Engineer: An aspartate sits between a valine and a phenylalanine on a strand of our target, a sugar O-acyltransferase from Enterobacterales. The binder facing it is a nanobody, numbered sequentially rather than by an antibody scheme.

Target: MKKNLLILGAGGHGRCIAEVAALTGEYSQVDFLDDSWQTEAEQVSNIIGRMEHLAEHKYAFSHIIIGVGNNSVREKLQAEVLAQSMNLATLVHPTAFISPSAQIGRGTVVFAGVVIGPNTRVGDNVIVNCNSTIDHDGFVDDFAHLGVGVQLAGSSQIGRSVFIQAGSCAGFGAVAEPYAVFAPGSVLKSRV

Starting binder: EVQLVESGGGLVQPGGSLRLSCAASGFTFSDYSMSWVRQAPGKGLEWIGRILTDGAAPYNPSLKSLVTISRDNSKNTLYLQMNSLRAEDTATYYCARYNVFILGLDYWGQGTTVTVSS

Computed backbone of the complex, before any changes:
């Protein structure tokens, strides 16, 4: 019996997550909660309520994932999901290559073309966006967001809730302090 | 050749009850979530609710006290039970199949008409 997924947030990121879920073949139903929901008028297809309606869906959906790109909002929503004793999904796009020795936390989504190298640890509710690389022995802490095409060489240490925007890169041993934000195309510094 | 055929519509008095059926063929019915949608004359589509493959049935909140959706996988049949019908429930009622890859309803029946009138 296939699973049912509820995505919190129906923006562009949430819709990308829905496609990953469909491509896994593990889900027969994918729906959204989104605060843009007004009523059933106009019928935006899969949005079935607002975030405040989460508890009403506890028994219809086996798995939940947060479809919001903002790191602090995603952390708050995860706390609400866990308070309801709901299960967070971990989603990996079929075209991603994840080393057998890597570890991926709950609620994390790994998009198309991602490579995660040996002995790398990715925390909970992380976004690893399309074509990003986290090479060997890396660490990416909870609620971080690696934008499209982010390239981290070996032994990186990315702090909690860091946002690394599209096309940024780092040499060996990169460090990002918790909550840091890196503009598109940034070059992250390594440990001294 | 996916086919969905609704039946059970007709004229009913206010306060009455009616059960609609949707016969499915051409696919593995038990693998799909199914929906009921209605369209009142001159109005847009209104989602009524659905039933998931595990039997859970989310409803449109404005209708949830009036309707019950069920399925019989051994008969490839979807049901809509409606109670306490009002003139505003006059509509064409459609069943439809959910496709997770497109996140939407891919096949629809032709509909069955329900008229609630004295």
């Amino acid at each position: 019996m296939k699973k049912n997924l509820l995505i919190l947030g129906a923006g562009g990121h949430g819709r990308c997550i829905a496609e990953v879920a469909a491509l896994t073949g593990e889900y027969s139903q994918v729906d959204f909660l989104d605060d843009s929901w007004q009523t059933e008028a106009e019928q935006v297809s899969n949005i079935i309520g607002r975030m405040e309606h989460l508890a009403e869906h506890k028994y219809a959906f086996s798995h939940i994932i947060i479809g919001v790109g903002n790191n602090s909002v995603r952390e708050k929503l995860q706390a609400e999901v866990l308070a309801q004793s709901m299960n967070l999904a971990t989603l990996v796009h079929p075209t991603a290559f994840i080393s057998p020795s890597a570890q991926i936390g709950r609620g994390t989504v790994v998009f198309a073309g991602v490579v995660i190298g040996p002995n790398t640890r990715v925390g909970d509710n992380v976004i690893v966006n399309c074509n990003s690389t986290i090479d060997h022995d890396g660490f990416v802490d909870d609620f971080a967001h690696l934008g499209v095409g982010v390239q981290l060489a070996g032994s990186s240490q990315i702090g909690r809730s860091v946002f690394i925007q599209a096309g940024s890169c780092a040499g060996f041993g990169a460090v990002a302090e918790p909550y840091a934000v890196f503009a598109p195309g940034s070059v992250l510094k390594s440990r001294v | 050749e996916v086919q969905l055929v609704e039946s059970g519509g007709g004229l009913v008095q206010p306060g009455g009850s009616l059960r609609l059926s949707c016969a499915a063929s051409g696919f593995t019915f038990s693998d799909y979530s199914m929906s009921w949608v209605r369209q009142a004359p001159g109005k847009g589509l209104e989602w009524i609710g659905r039933i998931l493959t595990d039997g859970a049935a989310p409803y449109n909140p404005s209708l949830k006290s009036l309707v019950t959706i069920s399925r019989d996988n051994s008969k490839n049949t979807l049901y809509l039970q409606m109670n306490s019908l009002r003139a505003e429930d006059t509509a064409t009622y459609y069943c439809a199949r959910y496709n997770v890859f497109i996140l939407g309803l891919d096949y629809w029946g032709q509909g069955t008409t329900v008229t609630v009138s004295s």

Analyst: That aspartate is the target's D31, which forms a salt bridge with R50 in the binder's CDR2. The binder's CDR3 lies across the same strand and a nearby helix. Every structure and binding effect here is computed, not measured.

Engineer: Is R to T at position 50 good or bad news for binding?

Analyst: Very bad news, by the prediction. The variant has no reliable placement on the target. Threonine is short and uncharged, so it presumably cannot replace the salt bridge to the target's D31. The starting design remains the current lead.

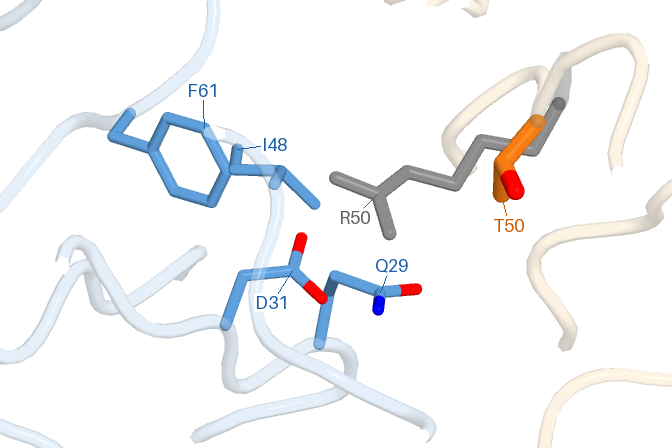
R to T at position 50, overlaid on the earlier pose, with the old side chain gray, the new one orange and target residues Q29, D31, I48 and F61 blue. Only one of the repeated predictions is pictured each time, with dashes for its possible hydrogen bonds; the text follows the consensus of the predictions, so the two can differ.

Engineer: Give me a call on L to D at position 52: keep, cut, or indifferent?

Analyst: Cut; predicted binding worsens. This CDR2 leucine rests against the target's N4 and Q29, and with aspartate the binding arrangement becomes uncertain. Less packing surface and a negative charge near the target's D31 may both contribute.

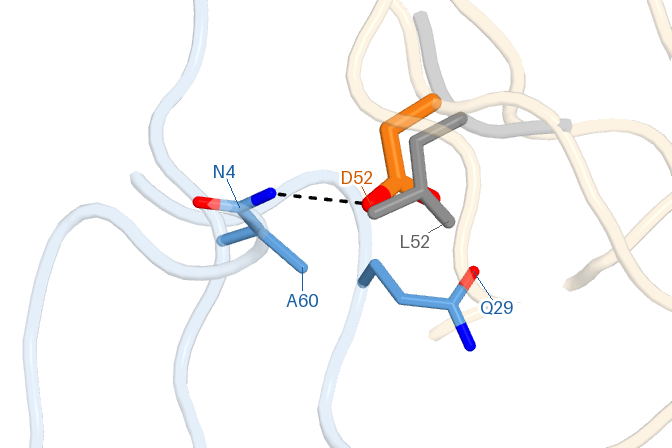
L to D at position 52, beside target residues N4, Q29 and A60.

Engineer: Does L to F at position 52 sacrifice binding strength or add to it?

Analyst: Modelled strength improves, making this the current lead. Phenylalanine retains the contacts with the target's N4 and Q29 and extends to A60 and F61, so the ring seems to fill space that leucine leaves open. The binder's R50 also gains a hydrogen bond to the target's S45 backbone.

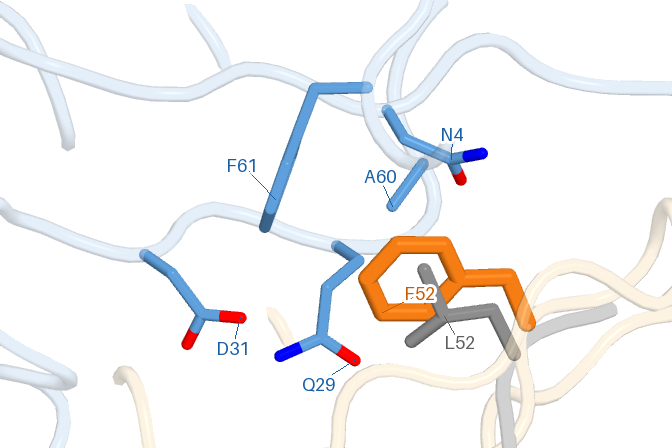
L to F at position 52, among target residues N4, Q29, A60 and F61.

Engineer: How's binding affected by R to H at position 50 with D to V at position 54?

Analyst: Very negatively in the prediction, which settles on no trustworthy complex. In the current lead, R50 engages the target's D31 and S45, while D54, also in CDR2, touches the target's M1 and hydrogen bonds to N4. Histidine is short and mostly neutral, and valine's side chain cannot hydrogen bond, so either substitution could be responsible.

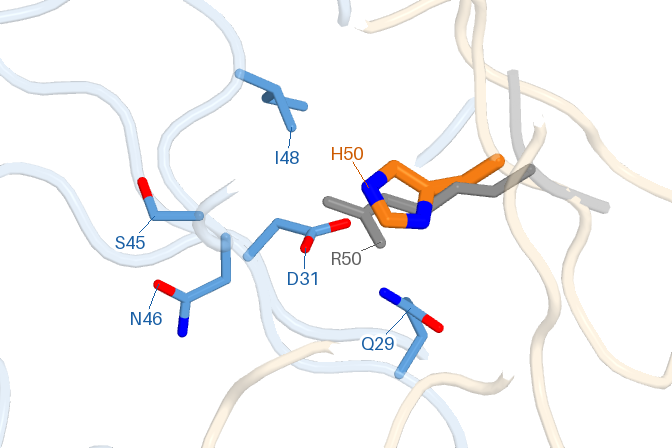
R to H at position 50, near target residues D31, S45 and N46.

Engineer: Comment on whether F to Y at position 52 favours or disfavours binding.

Analyst: It disfavours predicted binding, so phenylalanine stays. Tyrosine adds a hydrogen bond to the target's D31 but leaves A60. The binder's R50 also stops packing against D31, and its framework L45 loses the target's V44. The hydroxyl may intrude on an aspartate that already has a partner.

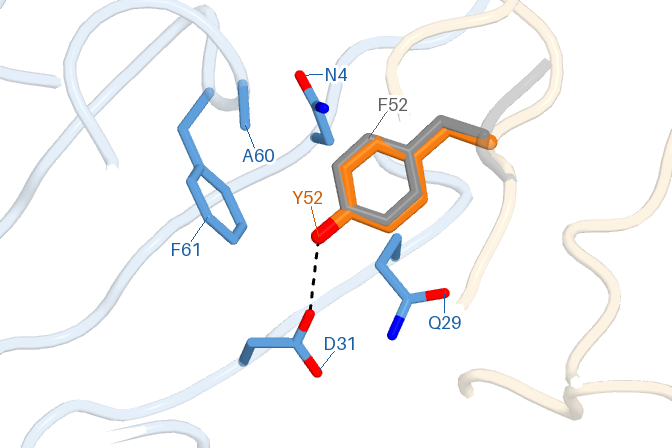
F to Y at position 52, with target residues Q29, D31, A60 and F61.

Engineer: What's the news for binding with P to G at position 58 and Y to L at position 98?

Analyst: Very bad, as computed, and no dependable pose emerges. The proline in CDR2 lies against the target's F61. The tyrosine in CDR3 covers the target's S28 and Q29 and hydrogen bonds to the V30 backbone. Glycine may loosen its loop and leucine lacks the hydroxyl, but this step cannot separate those effects.

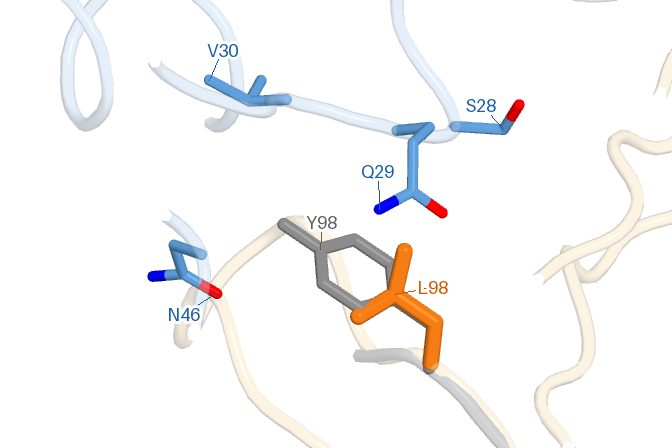
Y to L at position 98, overlaid on the earlier pose beside target residues S28, Q29 and V30.

Engineer: Keep, cut, or indifferent on S to E at position 33 with V to T at position 100?

Analyst: Cut; expected binding worsens sharply, leaving the binder's placement unresolved. The serine in CDR1 hydrogen bonds to the target's Q29, and the valine in CDR3 sits against the target's A22 and S28. Glutamate might crowd the first spot, or threonine might be too polar for the second.

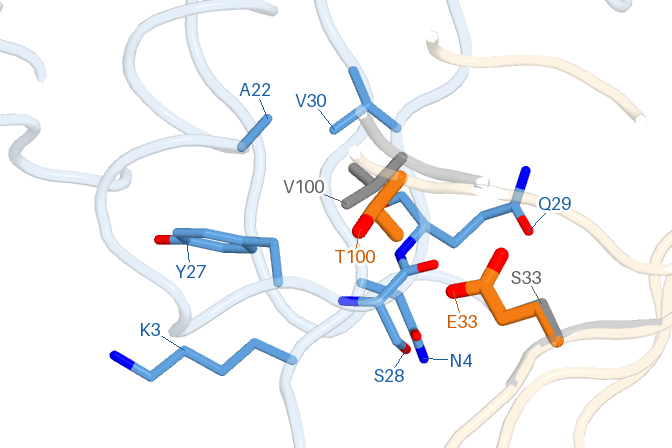
S to E at position 33 and V to T at position 100, overlaid on the earlier pose near target residues A22, S28 and Q29.

Engineer: Does P to L at position 58 with F to W at position 101 change binding strength?

Analyst: Predicted strength is about preserved, and neither substitution is carried forward. Position 58 trades the target's F61 for I48, while position 101, in CDR3, trades the target's A22 for L23. Contacts elsewhere come and go too, which suggests a reshuffle with no net benefit.

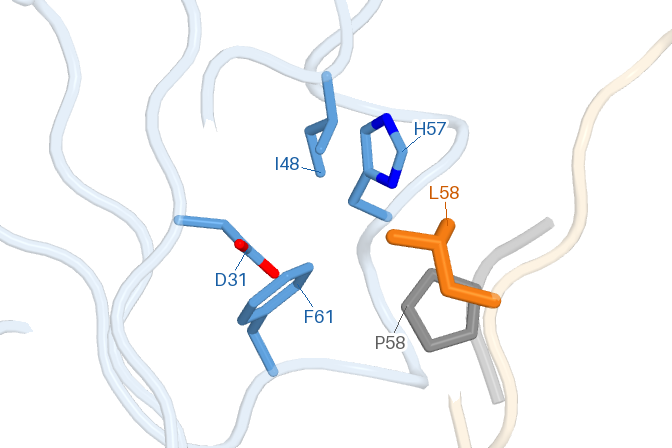
P to L at position 58, near target residues I48, H57 and F61.

Engineer: How's binding affected by T to I at position 53 with V to I at position 100?

Analyst: Positively, in the prediction, and both join the current lead. In CDR2, threonine only grazes the target's M1 and S28, whereas isoleucine packs against both. At position 100, isoleucine keeps the target's A22 and S28 and adds Y27 and V30. Extra hydrocarbon plausibly tightens the fit, though neither substitution can be credited alone.

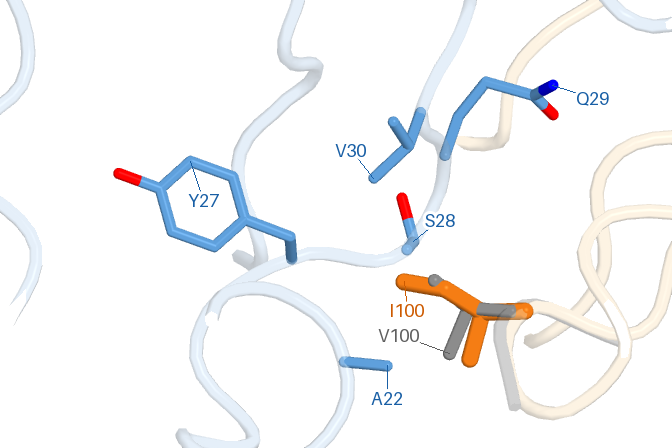
V to I at position 100, among target residues A22, Y27, S28 and V30.

Engineer: Does R to H at position 50, on its own, favour or disfavour binding?

Analyst: It strongly disfavours modelled binding, and no convincing complex forms. This substitution is therefore damaging even with the binder's D54 intact. Like threonine, histidine probably lacks the reach and charge to pair with the target's D31.

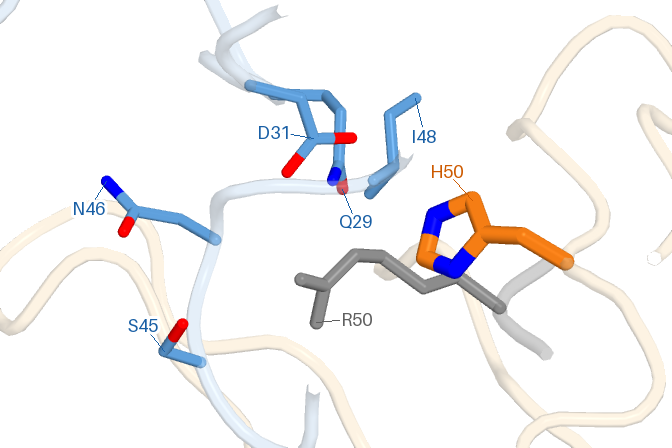
R to H at position 50, beside target residues Q29, D31 and I48.

Engineer: Is F to H at position 52 good or bad news?

Analyst: Good news for predicted binding, and it enters the current lead. Histidine gives up the target's A60 and F61, keeps N4 and Q29, touches K3, and hydrogen bonds to S28 and the K2 backbone. Nearby, the binder's D54 exchanges its hydrogen bond to the target's N4 for contact with M1. A compact ring with polar atoms seems to suit this spot; polarity alone would not explain it, given aspartate and tyrosine.

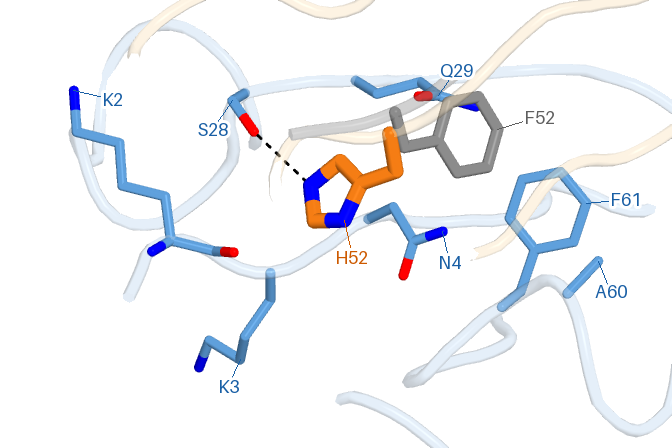
F to H at position 52, among target residues K2, K3, N4, S28 and Q29.

Engineer: Your call on I to N at position 100 with L to S at position 103?

Analyst: Cut; computed binding is far worse, with no credible docking. Between them, these CDR3 side chains cover the target's A18, A22, Y27 and V30. Two polar replacements probably suit that largely nonpolar patch poorly, though their separate costs are unknown.

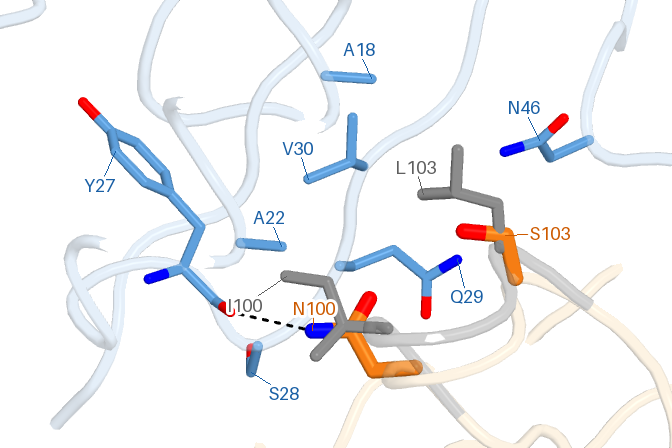
I to N at position 100 and L to S at position 103, near target residues A18, A22, Y27 and V30.

Engineer: Does Y to Q at position 98 cost binding strength or add to it?

Analyst: Neither; expected strength is roughly preserved, and the current lead keeps tyrosine. Glutamine still lies against the target's Q29, and hydrogen bonds to N46 in place of the V30 backbone. One polar contact may compensate for the other, so the ring appears dispensable.

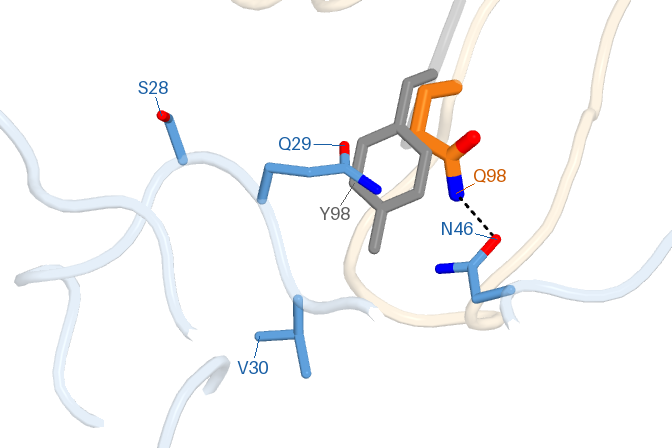
Y to Q at position 98, with target residues Q29, V30 and N46.

Engineer: How's binding affected by D to L at position 54?

Analyst: Negatively, by a large predicted margin. Aspartate rests against the target's M1, while leucine merely brushes K2. The binder's H52 loses the target's K2 and K3, and its I53 loses M1. Aspartate's own contact hardly explains so large a drop; it may help hold CDR2 in shape.

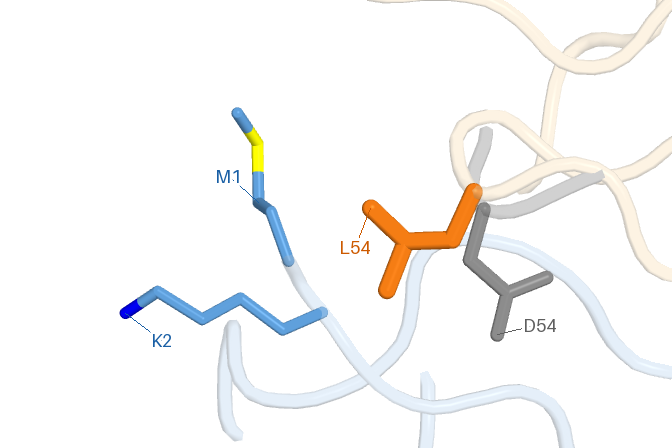
D to L at position 54, beside target residues M1 and K2.

Engineer: Comment on whether L to A at position 103 favours or disfavours binding.

Analyst: It disfavours modelled binding. The backbone hydrogen bond to the target's N46 survives, but packing against A18 and V30 disappears, and the binder's H52 shifts its contacts. Alanine is nonpolar too, so leucine's size seems to matter.

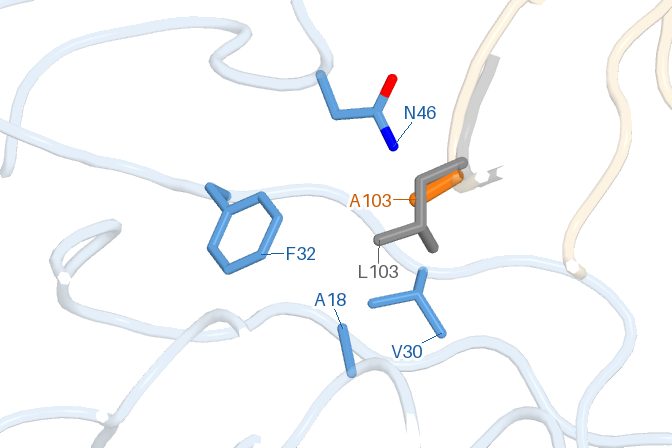
L to A at position 103, near target residues A18, V30, F32 and N46.

Engineer: Which design comes out best overall?

Analyst: The one carrying L to H at position 52, reached through phenylalanine, T to I at position 53 and V to I at position 100. It is predicted to bind far better than the start, with a confidently modelled interface.

Final binder: EVQLVESGGGLVQPGGSLRLSCAASGFTFSDYSMSWVRQAPGKGLEWIGRIHIDGAAPYNPSLKSLVTISRDNSKNTLYLQMNSLRAEDTATYYCARYNIFILGLDYWGQGTTVTVSS

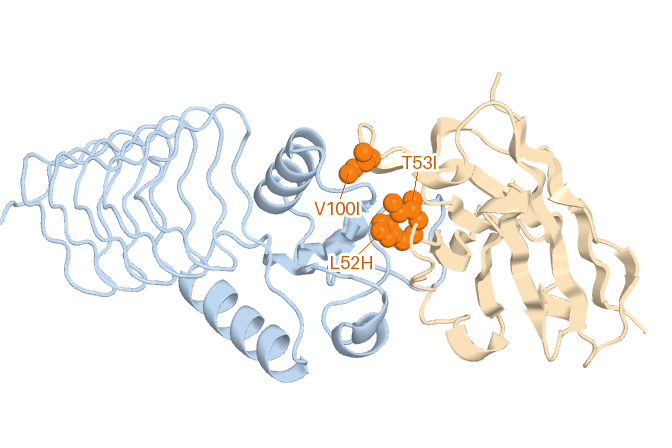
The final complex, with the target pale blue, the binder pale orange and side chains that differ from the start as orange spheres.

Engineer: So what does this target want from a binder?

Analyst: In CDR2, the predictions favour arginine at position 50, paired with the target's D31, and histidine at 52, hydrogen bonded to the target's K2 and S28. Aspartate at 54 is worth retaining despite its modest contact. Isoleucines at 53 and 100 are favoured as a pair, and in CDR3 the latter joins leucine at 103 in covering the nonpolar patch around the target's V30. Position 98 accepts tyrosine or glutamine, both able to pack and hydrogen bond.

The predictions argue against short, neutral side chains at 50, aspartate or tyrosine at 52, leucine at 54 and shrinking 103. Polar residues at 100 also look risky, although that evidence comes only from paired substitutions.